Scientist: The target is a nucleoid-associated protein from Actinomycetes, possibly one domain of it: MTDPYAVPDMDELLAQVRKQTEEVQRIQRTVEAMEIKAHSRQNEVTVTLRGDGRFTSIDIDPRAIREYDARNLSEIVLEAVNAGLQKLAEASSAKFAPVIAAAKDV

The starting design is a 90-residue minibinder: SAGLTPEQKAAEIAELRRAIRENHRFLRAAKRIFGALIREVERKLAKASSSKRLSYKPPIDLRKMVYGKAKAVSLRRIAAARRRIARLQS

Predicted structure:
């Protein structure tokens, strides 16, 4: 039993903060290194994006170009883009979930 | 009180008063330090791209929680020291 009136240990409190900050930064780097691929429902369009949200390619099946007019093809592209954004949001959330849970337990 | 000489009581009261002063100094320092640490991350969150926002929320929440728990501990220790002084003086 130590001194029941002693001040809390500031260095220990700050060490807790630093350790979690480092863990969060490591997770962010992992997320930013991810590559996400997503498709329209009939695979007419495939998009690729990085974990930072930057799209790096859009691949359109040549058959879709012949089959659809510009408006319909644009809607199919949006479908693939939104699928990619949803996948990124889910993957990112999953990576941060353990650190969020650990913070609540402190 | 039982078993303590007046000299022993006076010495304990002096130590308890020192502990209260030290806890008040801790509370001022913690408010300043954690306030700055929280504001720093809040500024980064305000400027962050959407891809980075999830990385700033846990650091803010942790810093608030660590500060809040430490503050509560320090306040409880001040109150306990004050009660002990009152009993030694009664």
């Amino acid at each position: 039993m130590t001194d029941p009136y002693a001040v809390p240990d500031m260095d220990e409190l700050l060490a807790q903060v630093r350790k979690q900050t480092e863990e969060v930064q490591r997770i962010q780097r992992t997320v930013e290194a991810m590559e996400i691929k997503a498709h329209s429902r009939q695979n007419e369009v495939t998009v690729t994006l990085r974990g930072d949200g930057r799209f790096t390619s859009i691949d359109i099946d040549p058959r879709a170009i012949r089959e659809y007019d510009a408006r319909n093809l644009s809607e199919i592209v949006l479908e693939a883009v939104n699928a990619g954004l949803q996948k990124l949001a889910e993957a990112s959330s999953a990576k941060f979930a353990p650190v969020i849970a650990a913070a609540k337990d402190v | 009180s039982a078993g303590l000489t007046p000299e022993q009581k006076a010495a304990e009261i002096a130590e308890l008063r020192r502990a209260i002063r030290e806890n008040h100094r801790f509370l001022r320092a913690a408010k300043r330090i954690f306030g700055a640490l929280i504001r720093e991350v809040e500024r980064k969150l305000a400027k962050a791209s959407s891809s980075k926002r999830l990385s700033y929320k846990p650091p803010i929440d942790l810093r608030k929680m660590v500060y809040g728990k430490a503050k509560a501990v320090s306040l409880r220790r001040i109150a306990a020291a004050r009660r002990r002084i009152a009993r030694l003086q009664s």

Where do the two meet?

Colleague: Binder helix 1 lies against the target's N-terminal loop, around Tyr5 to Pro8, and the helical residues Met10, Leu13 and Val17. Binder helix 2 shares much of that surface and extends to the target's Val24 and its C-terminal stretch from Phe96 to Val106. All structures and binding effects here are computed, and none has been checked by experiment.

Scientist: The first trial changes binder Pro59 to Ile. The proline sits in helix 2 against target Val24. What happens?

Colleague: Computed binding goes up, and this variant becomes the incumbent. Ile59 still meets Val24, while nearby contacts shift. Isoleucine probably suits the helix better than proline while offering a nonpolar surface to the valine.

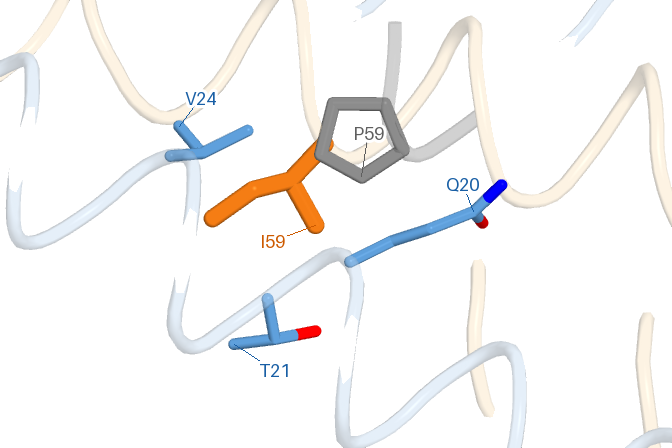
Pro59 to Ile beside target Gln20, Thr21 and Val24, with the old side chain gray, the new one orange and target residues blue. The close-ups each come from a single predicted structure, whose polar contacts are dashed; the description keeps to bonds found in a majority of the models.

Scientist: On that background, what about Leu54 to Phe with Pro58 to Val? Leu54 touches target Ser92, and Pro58 touches Val24 and Phe96.

Colleague: The pair is expected to enhance affinity, and both are carried forward. Phe54 rests on target Ser93 and Phe96, and Val58 on Phe96 and Ile100. Replacing another helical proline and covering this hydrophobic patch may both help, but their shares cannot be separated.

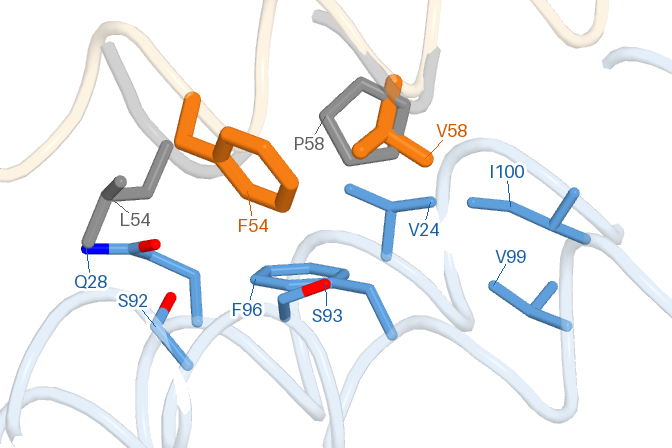
Pro58 to Val and Leu54 to Phe near target Ser93, Phe96 and Ile100.

Scientist: Next come Val58 to Glu and Lys69 to Thr. Val58 covers that patch, while Lys69 hydrogen-bonds to the target backbone at Ala103, Lys104 and Val106.

Colleague: Computed binding goes down, so the incumbent stays. Glu58 keeps target Ile100 but loses Phe96, and Thr69 makes no lasting contact. A charge on a nonpolar patch and a side chain too short to reach the backbone are both plausible costs.

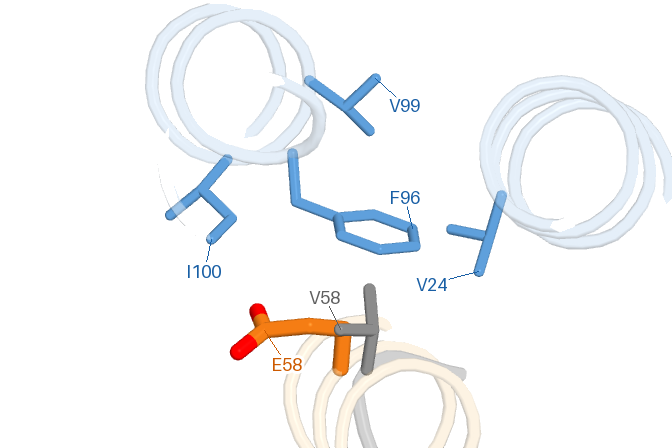
Val58 to Glu with target Val24, Phe96, Val99 and Ile100.

Scientist: And Arg63 to Ser with Ala70 to Met? Arg63 leans on target Val17 and hydrogen-bonds to Thr21, and Ala70 touches Leu13.

Colleague: Together they are expected to reduce affinity. Ser63 only grazes Val17 and lacks the hydrogen bond, while Met70 reaches target Pro8 as well as Leu13. Losing the arginine's reach may outweigh the added packing, or methionine may fit poorly.

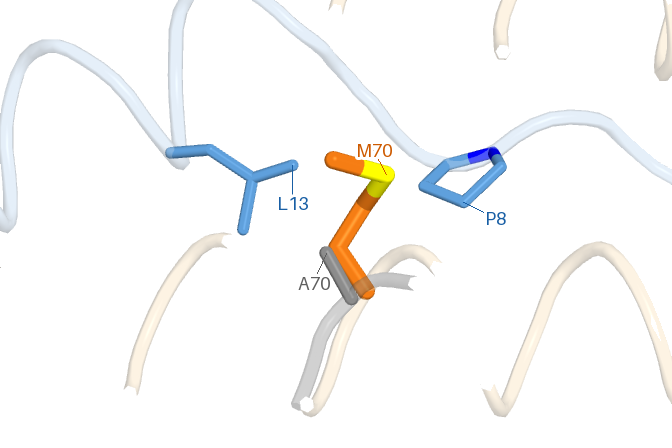
Ala70 to Met beside target Pro8 and Leu13.

Scientist: Take Ile59 to Gln, Arg77 to Trp and Arg84 to Leu. Ile59 meets target Val24. Arg77 lies on target Pro4 and Tyr5 and hydrogen-bonds to the Ala6 backbone, and Arg84 just brushes Tyr5.

Colleague: Computed binding drops sharply, and the binder docks differently. Gln59 has no stable partner, Trp77 lies on target Gln16, Val17 and Gln20, and Leu84 on Met10, Leu13 and Leu14. Removing existing anchors while adding hydrophobic surface may encourage this poorer arrangement.

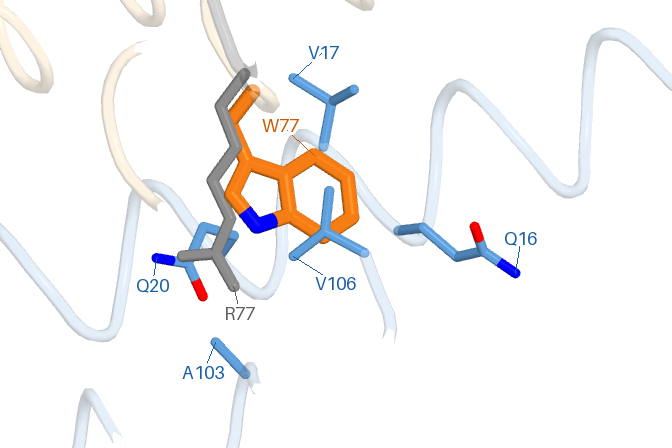
Arg77 to Trp near target Gln16, Val17 and Gln20, with the old binder overlaid on the new pose.

Scientist: What of Asn23 to Leu with Arg77 to Lys? Asn23, in helix 1, hydrogen-bonds to the backbone of target Tyr5 and touches Val7. Arg77 holds the same loop.

Colleague: Predicted affinity is about the same, and neither is kept. Leu23 retains Val7 without the hydrogen bond, while Lys77 reproduces the arginine's contacts. That suggests the bond from position 23 is dispensable and another long, positive donor can serve at 77.

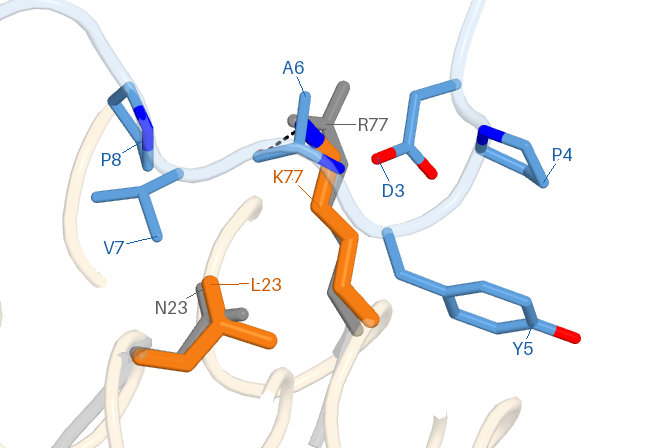
Arg77 to Lys and Asn23 to Leu along target Asp3 to Pro8.

Scientist: Now Phe54 to Leu, Asp61 to Leu and Lys69 to Arg. Phe54 touches target Ser93 and Phe96, Asp61 has no consistent contact, and Lys69 bonds to the target's C-terminal backbone.

Colleague: This set is expected to enhance affinity and becomes the incumbent. Leu54 meets target Ser92 and Phe96, Leu61 reaches Ile100, and Arg69 rests on Val106 and bonds to its backbone. Replacing an acid beside the hydrophobic patch could explain the gain, though the trial isolates no single mutation.

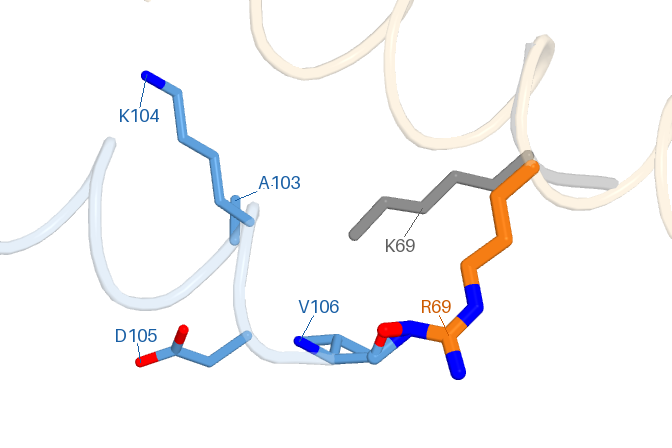
Lys69 to Arg with target Ala103 to Val106.

Scientist: How do Val66 to Phe, Ala70 to Trp and Ser74 to Met fare? Val66 touches target Leu13, Gln16 and Val17, Ala70 touches Leu13, and Ser74 touches Pro8.

Colleague: Computed binding goes down. All three keep their partners and Trp70 adds target Pro8, but binder Arg77 loses Pro4 and binder Ala80 loses Tyr5. The extra bulk may prop helix 2 away from the target's loop.

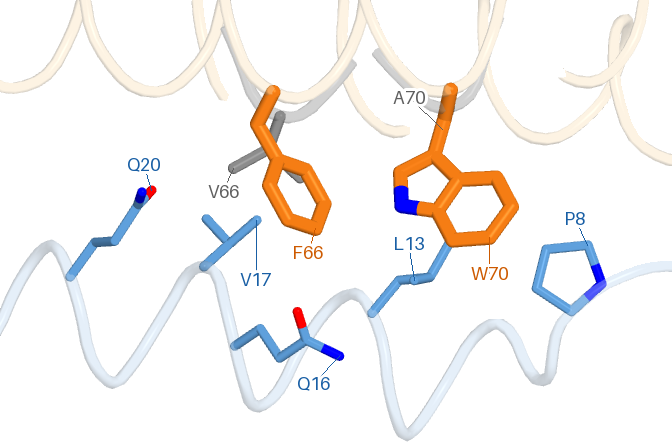
Val66 to Phe and Ala70 to Trp near target Pro8, Leu13, Gln16 and Val17.

Scientist: Another trial combines Phe26 to Leu, Val66 to Phe and Arg77 to Glu. Phe26, in helix 1, spans target Val7, Pro8, Met10 and Leu13. Val66 sits on the target helix, and Arg77 on the loop.

Colleague: That is expected to reduce affinity greatly. Phe66 keeps the valine's partners, but Leu26 loses target Leu13, Glu77 disengages, and binder Asn23 loses its hydrogen bond. Glutamate cannot donate a bond as arginine does, which, along with the smaller residue at 26, probably loosens the hold on the loop.

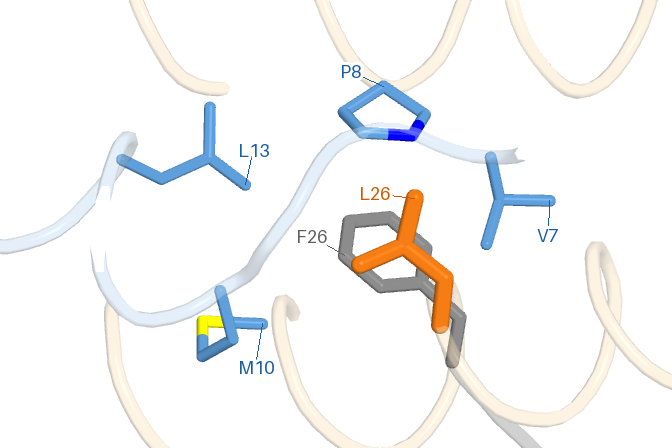
Phe26 to Leu among target Val7, Pro8, Met10 and Leu13.

Scientist: What does Asn23 to Trp do alone, given the asparagine's contacts with target Tyr5 and Val7?

Colleague: Computed binding hardly moves. Trp23 lies against both and bonds to the target's Ala6 backbone, but binder Ser74, Arg77 and Ala80 each lose some packing on the loop. The gains and losses may cancel.

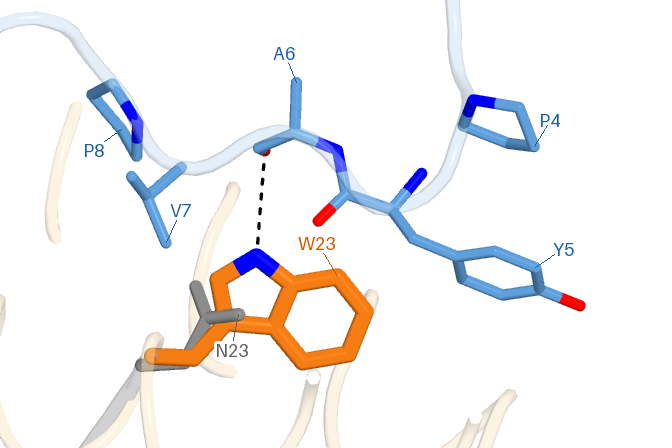
Asn23 to Trp along target Pro4 to Pro8.

Scientist: Consider Ala36 to Arg, Arg69 to Lys and Arg77 to Lys. Ala36 has no regular partner, while the arginines bond to the target backbone at Val106 and Ala6, respectively.

Colleague: Expected affinity stays level. Arg36 also stays off the target, and both lysines preserve those bonds, with Lys69 adding one to target Ala103. Either basic residue seems adequate at 69 and 77.

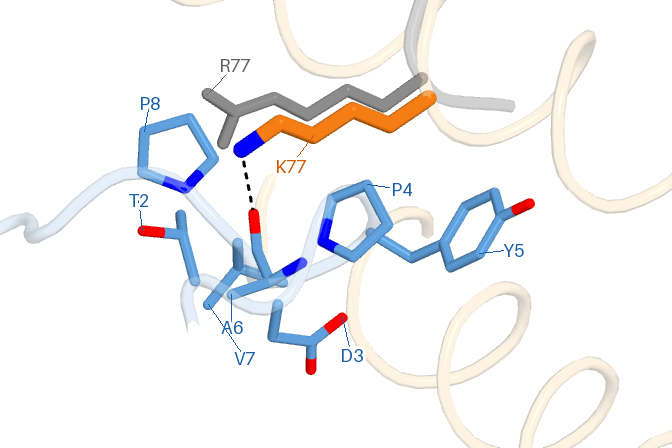
Arg77 to Lys near target Pro4, Tyr5 and Ala6.

Scientist: And Asn23 to His with Arg69 to Lys? The old residues bond to the backbone of target Tyr5 and Val106.

Colleague: There is no clear change in computed binding. His23 keeps the asparagine's contacts, and Lys69 bonds to target Ala103, Lys104 and Val106. Both appear to be workable substitutes, though the extra hydrogen bonds bring no evident benefit.

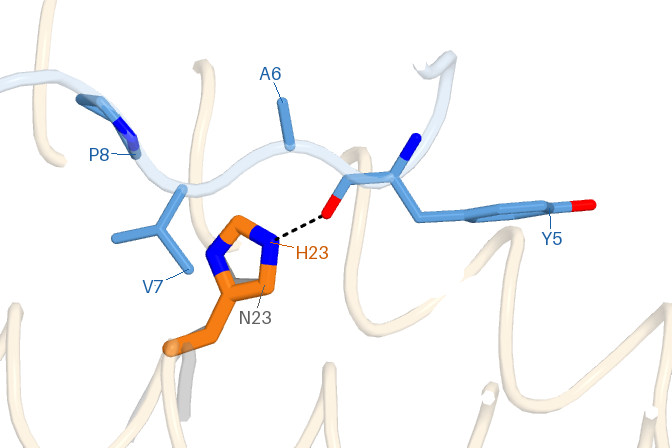
Asn23 to His beside target Tyr5 to Pro8.

Scientist: What about Leu37 to Ser, where the helix 1 leucine only skims target Leu14?

Colleague: Predicted affinity holds steady. Ser37 makes no persistent contact, and binder Phe34 picks up Leu14. Position 37 looks peripheral.

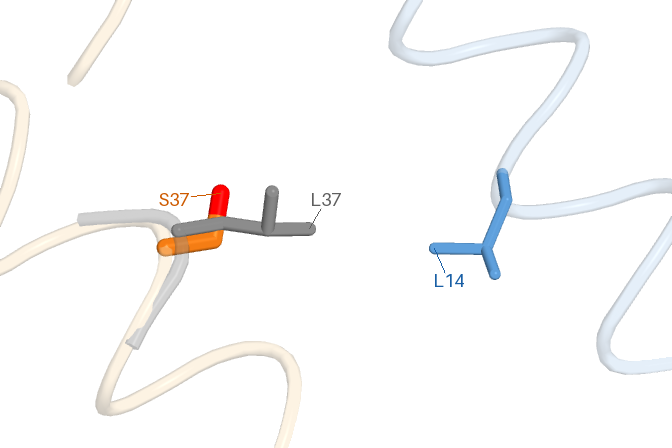
Leu37 to Ser near target Leu14.

Scientist: Then Leu62 to Ile, Val73 to Arg and Arg77 to Tyr. Leu62 touches target Gln20, Val73 touches Pro8, and Arg77 engages Pro4, Tyr5 and Ala6.

Colleague: These mutations are expected to reduce affinity. Ile62 adds target Val99 and Ala103, but Arg73 scarcely meets Pro8, and Tyr77 lies on the loop without the backbone bond. The cost probably comes from that missing bond, the weaker packing on the proline, or both.

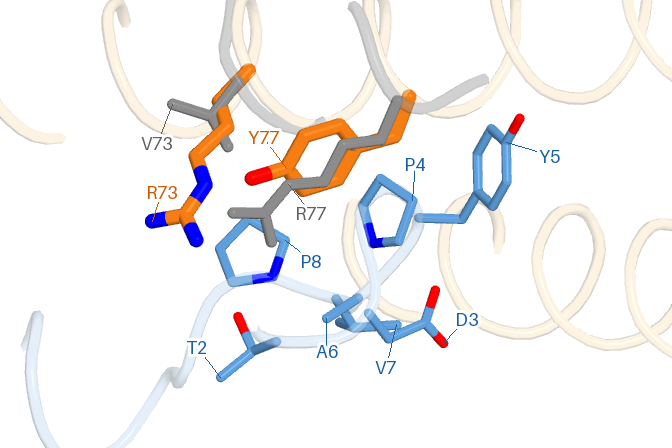
Arg77 to Tyr and Val73 to Arg along target Thr2 to Pro8.

Scientist: Leu61 rests on target Ile100. What follows from Leu61 to Val?

Colleague: Computed binding is essentially unchanged, although Val61 no longer holds that contact. So reaching Ile100 from here seems unnecessary. If position 61 contributes to the earlier gain, removing the aspartate may be what matters.

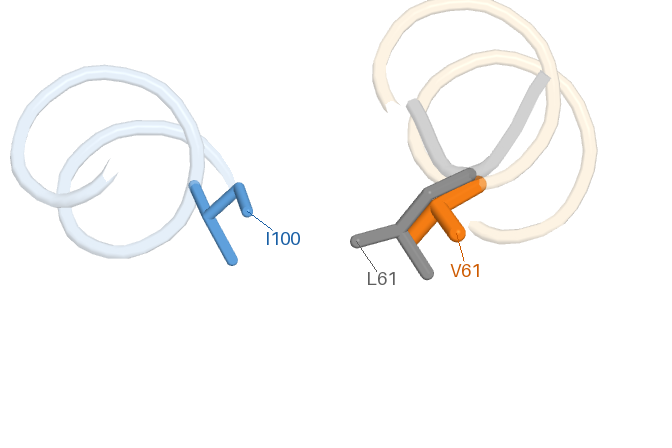
Leu61 to Val beside target Ile100.

Scientist: How about Glu22 to Arg, Asn23 to Gln and Ser55 to Ala? Glu22 grazes target Val7, Asn23 engages Tyr5 and Val7, and Ser55 touches Gln28 and Phe96.

Colleague: Modeled affinity is much the same. Arg22 and Ala55 repeat their predecessors' contacts, and Gln23 adds a bond to the target's Ala6 backbone, while binder Ala80 loses Tyr5. These positions appear tolerant.

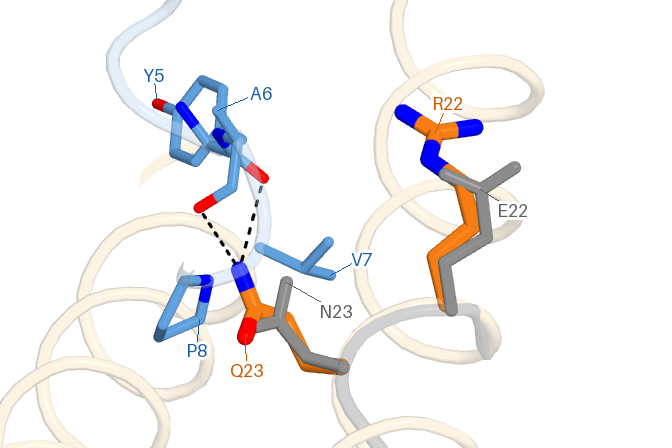
Asn23 to Gln and Glu22 to Arg near target Tyr5 to Pro8.

Scientist: And Met65 to Gly? The methionine lies against target Ala103 and Lys104.

Colleague: Computed binding stays about where it is. Gly65 gives up both contacts, which suggests they contribute little. The contacts do not explain why a poor helix former is tolerated here.

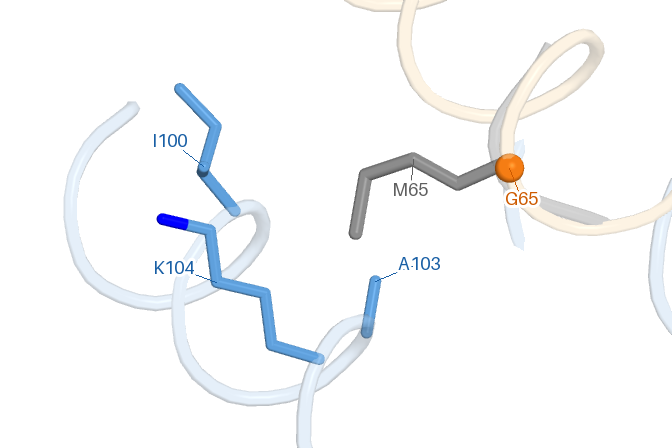
Met65 to Gly with target Ile100, Ala103 and Lys104.

Scientist: Which design ranks best overall?

Colleague: The incumbent from the seventh trial, whose predicted binding is far better than the start's. It carries Pro58 to Val, Pro59 to Ile, Asp61 to Leu and Lys69 to Arg, with position 54 back at leucine: SAGLTPEQKAAEIAELRRAIRENHRFLRAAKRIFGALIREVERKLAKASSSKRLSYKVIILLRKMVYGRAKAVSLRRIAAARRRIARLQS

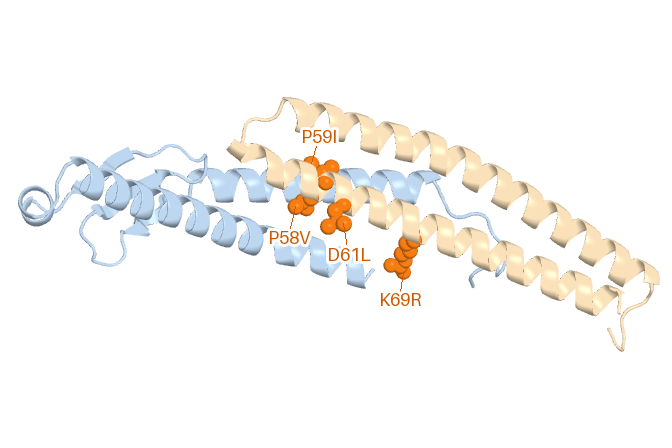
The final complex, with the target pale blue, the binder pale orange and side chains that differ from the start as orange spheres.

Scientist: So what does this target want from a binder?

Colleague: The predictions favor nonpolar residues in place of proline at binder positions 58 and 59, facing target Val24, Phe96 and Ile100, and perhaps an uncharged residue at 61. Only the gain at 59 is isolated. They also favor arginine or lysine at 69 and 77, donating hydrogen bonds to the backbone near either end of the target.

Judging from combined mutations, they favor keeping binder Phe26 across target Val7 to Leu13, Arg63 reaching target Thr21, and compact side chains at 66, 70, 73 and 74. Binder positions 22, 23, 36, 37, 55 and 65 tolerate the substitutions tried. The predictions disfavor combinations that put acids at 58 or 77, aromatics at 77, short polar residues at 63 or 69, or extra bulk where helix 2 already lies close to target Pro8 and Leu13.